The target was a NAC domain-containing protein from Fagaceae.

Target sequence: MSTQQQDSSSDQCRCRKLHMELPLGLKFRPNDQEIVLYYLLNKVQGNPILEDSMNVIVDCDVFGDPSAWMKIFQETHMDRLYFYTKLKKKNKHIERSTHSATWRSQKDQELYDDSKTIHYGSKRSFSFVAKNGFNGTGRWTMNEYRLDGEFANTANHDNYVICCISKKENI

Starting minibinder sequence: DDAEEARAILREEFGDIRILHMNPPGFYAEFDGTRYTFFILRIEDADGDIYAVVIIVVRDEDGELTIQLNKPVRIN

In silico complex, binder last:
Amino acid sequence: MSTQQQDSSSDQCRCRKLHMELPLGLKFRPNDQEIVLYYLLNKVQGNPILEDSMNVIVDCDVFGDPSAWMKIFQETHMDRLYFYTKLKKKNKHIERSTHSATWRSQKDQELYDDSKTIHYGSKRSFSFVAKNGFNGTGRWTMNEYRLDGEFANTANHDNYVICCISKKENI
Amino acid sequence: DDAEEARAILREEFGDIRILHMNPPGFYAEFDGTRYTFFILRIEDADGDIYAVVIIVVRDEDGELTIQLNKPVRIN
């Protein structure tokens, strides 16, 4: 008998591991500096982290088919999840739209350390907008985290970012 | 104490460098009993090149210490 999990598609997320790796009642709520300087920087530089076996942040194409990341929210019943995502450049534009949906920019913020001396990253906020009759709507927001400022020269050949997607209640 | 550990690893890894700036620990996070203390530094090597570097001092519940050092990022 075997309990092998396999993602065979080139664009599919390995997202089903996330809820299986966290103990009941444990929540993962890193702050902005930890997201950028621990998780993203180490991902980009190929450094292992202590949490690798826990899959607290998984690869998922957040800017592709929305059903991929929405399914994880449905399966885990969580209201906030973190993903490694590669930015898709088209000419000089970053593509965050598909036939089914787009992420609409709301706010852009520079990230500084506590002393406000080192600019280490950036945080962009987006709202989810469904297109062409796509089902599975709800109110979704996303924060996109990038290395920037004094860490902007970090080699990032795959254009990785971290996206934090939150499910918001409709009233 | 964690700042002393961070300075010690810099001396071991890079030898003859000058610390131009070392931010105080900006935060720590507790994650499953493990504490993370971040140090963000600007350093200068013997050739005058300036780098940004992050050192993370990781302490588990038992007090065991792991130090993570990113590859320094050249600023100029």

All structures and changes in binding described here were predicted computationally, and none was measured in the laboratory.

## Design 1: I40Y

The substitution I40Y replaced an isoleucine on binder strand 3 that lay against target Leu37, Ile118 and Phe151. The binder bearing it was predicted to underperform the starting design, which remained the baseline. No reliable binding pose emerged. This hydrophobic patch may suit a compact aliphatic side chain better than a larger ring with a polar tip.

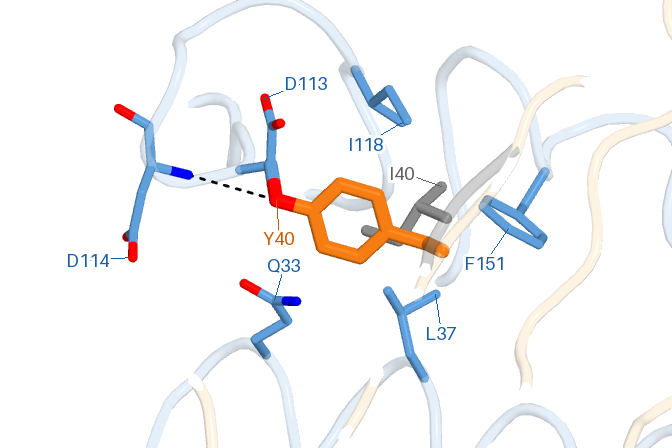
I40Y near target Leu37, Ile118 and Phe151, with the old side chain in gray, the new one in orange and target residues in blue. The close-ups each come from a single predicted structure, whose polar contacts are dashed; a bond that most other predictions lack is treated as absent in the text.

## Design 2: F38T, V53F, K71P

F38T removed a strand 3 ring that rested on target Tyr38, V53F enlarged a strand 4 residue that grazed target Phe151, and K71P altered a loop residue whose backbone hydrogen-bonded to target Gln45. This variant was expected to bind more weakly than the baseline. It could not be placed with confidence. Proline, which has no amide hydrogen and restricts the backbone, may have disturbed the loop, but its effect was not isolated.

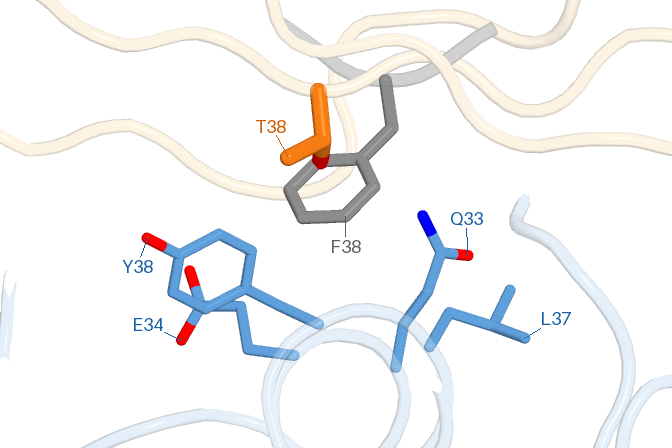
F38T beside target Gln33, Glu34, Leu37 and Tyr38.

## Design 3: Q68R

Q68R changed a strand 5 glutamine that only brushed target Tyr38 and Asn42. In predicted binding, the advantage went to the variant, which became the baseline. Binder Arg68 formed a hydrogen bond to the backbone of target Pro48, probably because its longer side chain could reach a carbonyl that glutamine could not.

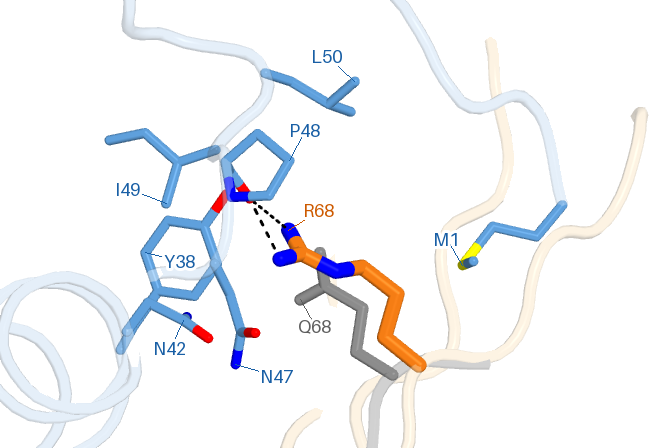
Q68R with target Tyr38, Asn42 and Pro48.

## Design 4: H21Y

H21Y replaced a strand 1 histidine that hydrogen-bonded to target Asp113 and Ser115 and leaned on Thr117 and Ile118. The mutant's computed binding was greatly diminished, and the baseline was retained. No dependable pose was obtained. The larger ring may have been hard to accommodate beside this target loop in this particular binder sequence.

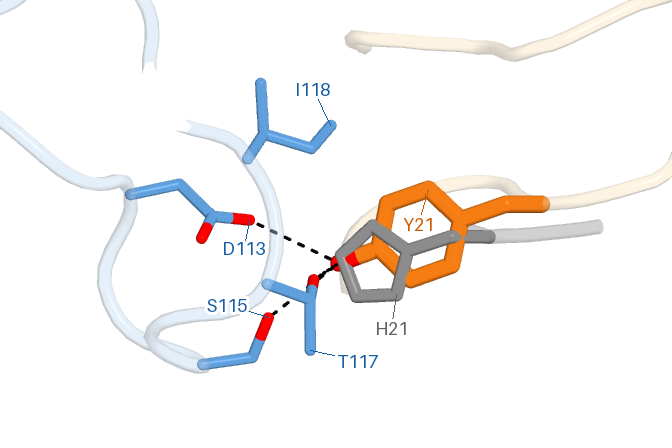
H21Y beside target Asp113, Ser115, Thr117 and Ile118.

## Design 5: H21Y, N23S, F38L, V58I

H21Y recurred, together with N23S in a loop, F38L on strand 3 and V58I on strand 4. In the baseline, binder His21 engaged the target loop around Asp113, Asn23 skimmed Asp113 itself, Phe38 lay on target Glu34 and Tyr38, and Val58 scarcely reached target Leu50. With these substitutions, the binder was predicted to hold the target more firmly, and all four were carried forward.

Binder Tyr21 kept the histidine's contacts and, like Ser23, nestled against target Asp113. Leu38 met target Gln33 and Leu37, and Ile58 closed in on target Leu50. Binder Pro24 gained contact with target Ser115, while Phe27 left target Gln33. Since H21Y alone had been unfavorable, its effect apparently depended on, or was outweighed by, the accompanying changes.

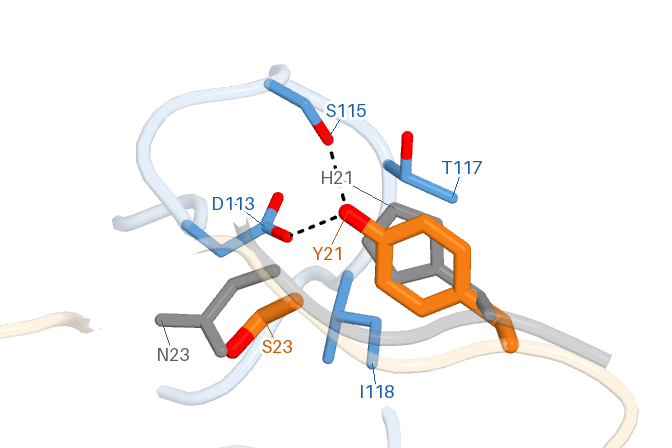
H21Y and N23S with target Asp113, Ser115, Thr117 and Ile118.

## Design 6: P25K, F31I, R68D

P25K changed a loop proline lightly touching target Asp114, F31I a strand 2 ring resting on target Met54, and R68D the arginine bonded to target Pro48. Carrying these, the binder was predicted to attach far less firmly than the baseline. Binder Lys25 and Asp68 found no stable partners, and Ile31 met target His19 instead. Binder Leu38 also lost target Gln33, and Asn70 its hydrogen bond to target Gln45. Aspartate cannot replace arginine as a hydrogen-bond donor, which plausibly contributed.

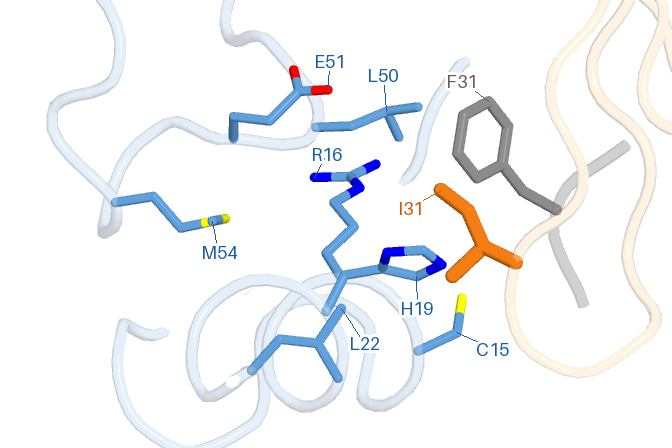
F31I near target His19, Glu51 and Met54.

## Design 7: F27Y, A52Y, V73W

F27Y modified a strand 2 ring lying on target Glu34. A52Y enlarged a strand 4 residue set against target Glu150 and Phe151, and V73W a loop residue contacting target Phe151, Asn153 and Thr154. The resulting binder was predicted to fall far short of the baseline. It had no reliable pose. Crowding by two new rings around target Phe151 is a possible cause, although the substitutions were not separated.

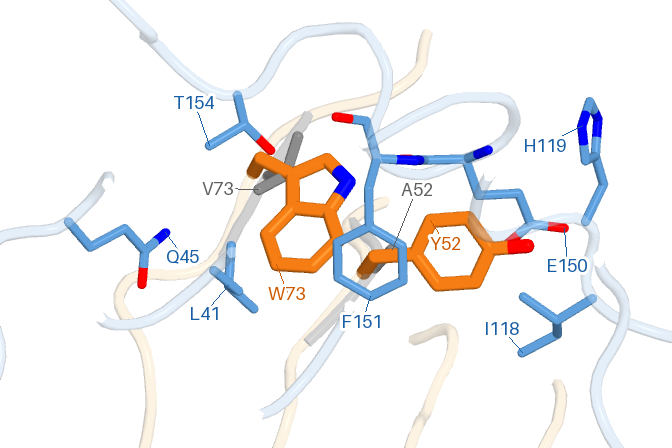
V73W and A52Y overlaid on the earlier pose, near target Glu150, Phe151 and Thr154.

## Design 8: P25F

P25F replaced only the loop proline that grazed target Asp114. Weaker binding than the baseline's was expected of this variant. Binder Phe25 made no lasting contact, and the pose shifted: Ser23 lost target Asp113, and Phe27 took over from Leu38 at target Gln33. As neither lysine nor phenylalanine found a partner here, the proline's value may lie in shaping the loop.

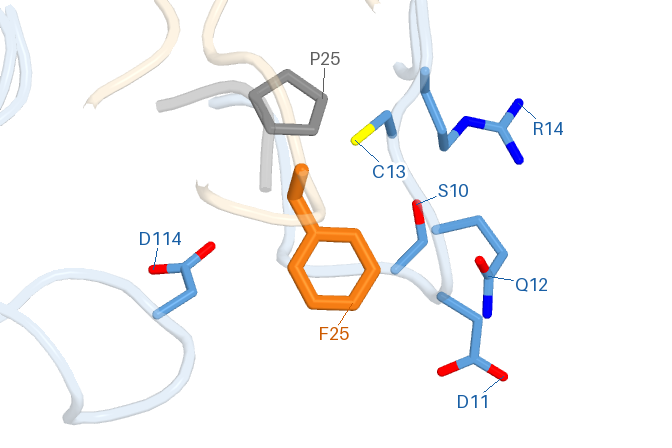
P25F near target Gln12, Cys13, Arg14 and Asp114, with the earlier binder overlaid on the variant's pose.

## Design 9: V54A, I56R, K71V

On strand 4, V54A shortened a valine seated against target Leu37, Leu41 and Phe151, and I56R replaced an isoleucine on target Tyr38. K71V changed the loop residue bonded to target Gln45. The computed comparison of binding strongly favored the baseline. The binder shifted, none of the new residues kept steady contact, and Arg68 lost its bond to target Pro48. Removing nonpolar surface while adding a charge probably undermined the hydrophobic center of the interface.

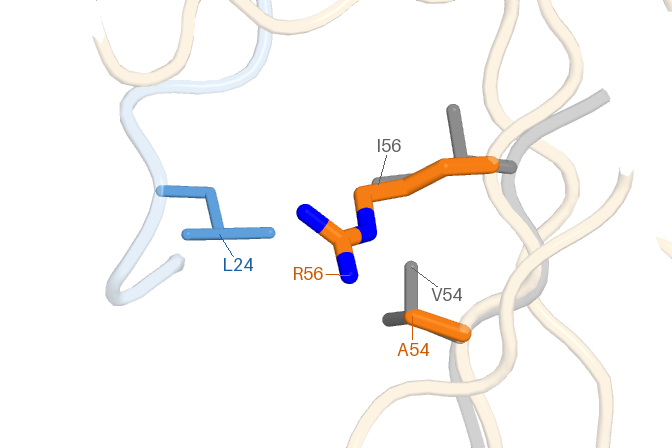
V54A and I56R with target Leu24, the earlier binder overlaid on the variant's pose.

## Design 10: A52K

A52K put lysine in place of the alanine adjoining target Glu150 and Phe151. Predicted binding of the mutant dropped sharply from the baseline. No trustworthy pose was found, despite the prospect of pairing with the glutamate. Together with the design containing A52Y, this suggested that the site has room only for a small side chain.

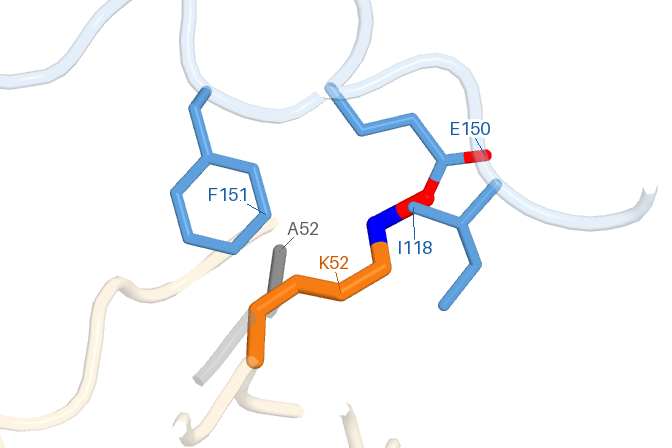
A52K beside target Ile118, Glu150 and Phe151.

## Design 11: F27L, R42Q, I56L

F27L and I56L altered residues resting on target Glu34 and Tyr38, respectively, while R42Q neutralized a strand 3 arginine that formed a salt bridge with target Glu150. With these changes, the modelled binder held the target much less firmly than the baseline. Its placement was uncertain. Loss of the charge pair is a reasonable explanation, but altered packing at either leucine could also have mattered.

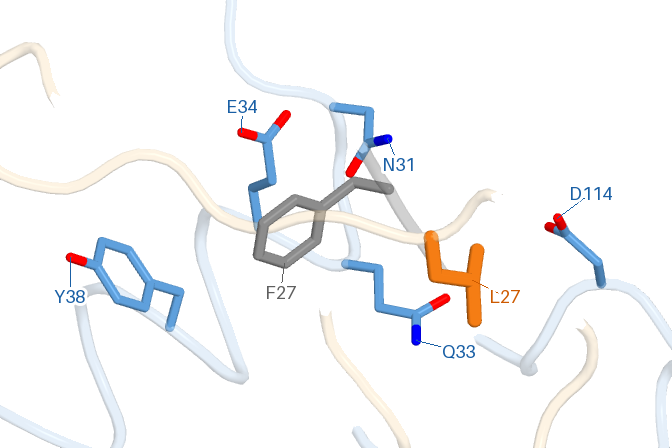
F27L overlaid on the earlier pose, near target Gln33, Glu34 and Tyr38.

## Design 12: G26H

G26H added a side chain to a strand 2 glycine in marginal contact with target Asn31 and Gln33. Carrying it, the binder was expected to attach more firmly, and it became the baseline. Binder His26 hydrogen-bonded to target Asn31 and Glu34 and lay against the latter. Binder Tyr28 gained packing with target Glu34 and Tyr38 and a hydrogen bond to Tyr39, although Ser23 lost target Asp113 and Leu38 lost target Gln33. Closer engagement of strand 2 with the target helix seemingly outweighed those losses.

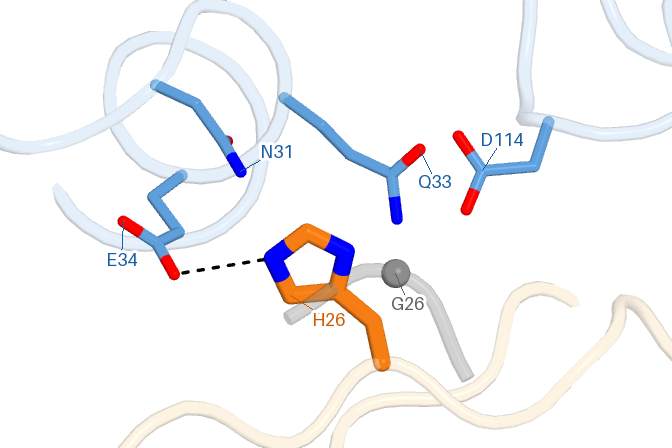
G26H with target Asn31, Gln33 and Glu34.

## Design 13: H26V, Y28L, K71N

H26V replaced the histidine newly bonded to target Asn31 and Glu34. Y28L removed a strand 2 ring that contacted target Glu34, Tyr38, Tyr39 and Leu50 and hydrogen-bonded to Tyr39 and Glu51, and K71N changed the loop residue bonded to target Gln45. The binder bearing all three was predicted to outperform the baseline, and replaced it.

Binder Val26 rested on target Gln33, and Leu28 on target Glu34 and Tyr38. Asn71 preserved the backbone bond, Ser23 regained target Asp113, and Pro24 reached target Asp114. The hydrogen bonds from positions 26 and 28 thus appeared dispensable. Histidine and valine may both have supplied packing that glycine lacked, but the contacts did not fully explain the gain.

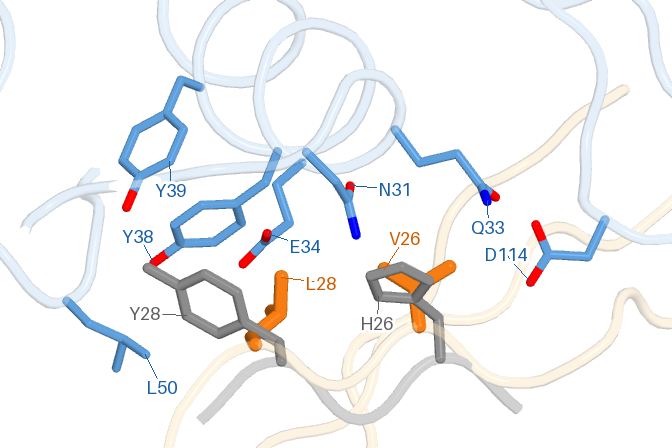
Y28L and H26V beside target Gln33, Glu34, Tyr38 and Tyr39.

## Design 14: Y21N, P24R, A29M, I40R

Y21N and P24R changed residues lying along the target loop from Asp113 to Ile118. A29M enlarged a strand 2 alanine that brushed target Leu50, and I40R replaced the isoleucine on target Leu37, Ile118 and Phe151. This variant was expected to bind far more weakly than the baseline. It yielded no convincing pose. A charge in the hydrophobic patch and loss of the tyrosine ring were both plausible causes.

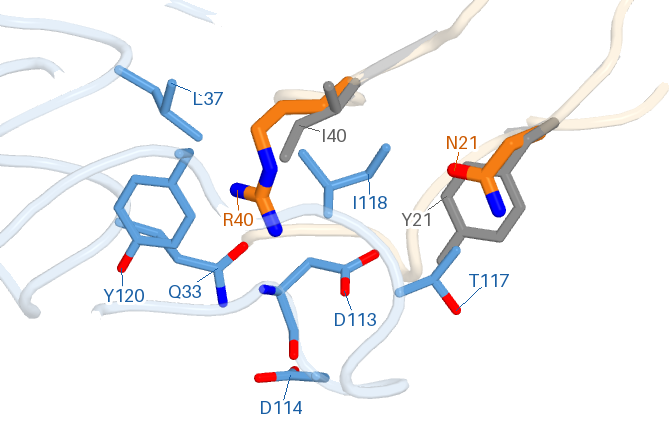
I40R and Y21N overlaid on the earlier pose, near target Leu37, Asp113 and Ile118.

## Design 15: Y36F, N70K, I75L

Y36F altered a strand 3 residue on target Leu50, and I75L a loop residue on target Glu150. N70K replaced a loop asparagine that touched target Leu41 and hydrogen-bonded to Asn42 and Gln45. In predicted binding, the baseline had a large advantage. Binder Phe36 and Leu75 kept their partners, but Lys70 retained only the bond to target Asn42, and Arg74 lost its backbone bond to target Asn153. The short amide at position 70 may fit its polar neighbors better than lysine, though this was not tested alone.

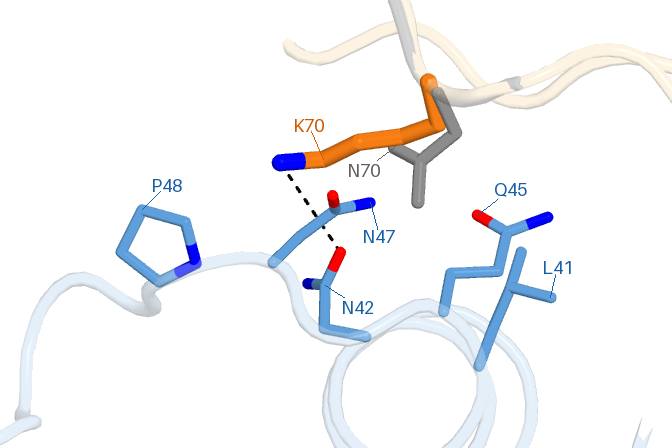
N70K with target Leu41, Asn42 and Gln45.

## Design 16: Y21G, I40Y, N76Y

Y21G removed the ring bonded to target Asp113 and Ser115, I40Y again replaced the isoleucine on target Leu37, Ile118 and Phe151, and N76Y changed a terminal residue without a steady partner. The mutant's computed binding was greatly reduced relative to the baseline. Binder Gly21, Ser23 and Pro24 all lost hold of the target loop, and Tyr76 merely grazed target Asn153. Tyr40 kept the isoleucine's partners and added target Asp113, Tyr120 and a hydrogen bond to Gln33. Tyrosine could therefore occupy this site, but its added contacts apparently did not compensate for the released loop.

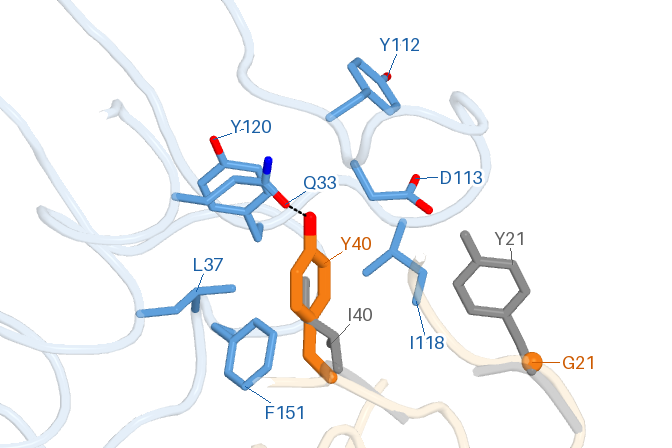
I40Y and Y21G near target Gln33, Leu37, Asp113 and Tyr120, with the earlier binder overlaid on the variant's pose.

## The final design and the target's preferences

Design 13 was the best overall, with predicted binding far better than that of the starting binder and a confidently modelled interface. It differed from the start by H21Y, N23S, G26V, Y28L, F38L, V58I, Q68R and K71N.

Final sequence: DDAEEARAILREEFGDIRILYMSPPVFLAEFDGTRYTLFILRIEDADGDIYAVVIIVIRDEDGELTIRLNNPVRIN

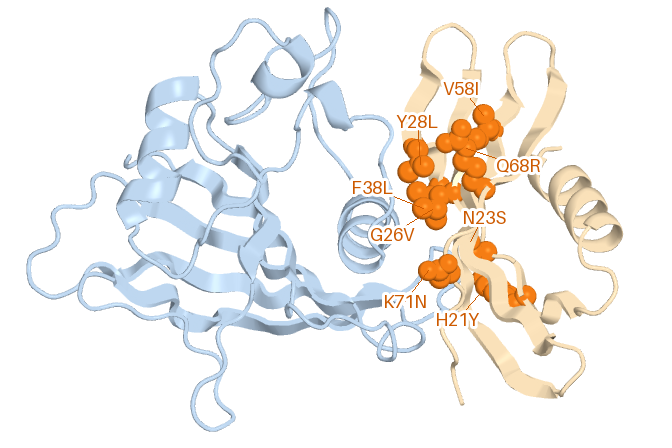
The final complex, with the target in pale blue, the binder in pale orange and side chains that differ from the start as orange spheres.

The predictions favored an aliphatic center, with binder Leu38, Ile40, Val54 and Ile56 covering target Leu37, Tyr38, Leu41, Ile118 and Phe151. Beside it, they favored modest nonpolar side chains at binder positions 26 and 28 against the target helix, and compact Ala52 and Val73 next to target Phe151.

Around this center, the preferred designs had a hydrogen-bonding ring at binder position 21 for target Asp113 and Ser115, although tyrosine was favored only alongside other substitutions. They also kept Arg42 opposite target Glu150, Asn70 beside target Asn42 and Gln45, and backbone bonds from positions 71 and 74 to target Gln45 and Asn153. A long hydrogen-bond donor at position 68 helped when introduced, though its bond was not among the final contacts.

The predictions argued against charges in the hydrophobic center, bulky residues at binder positions 40 and 52, replacement of Pro25, and removal of the ring at position 21. Preferences inferred from combined substitutions remain less certain than those isolated by a single change.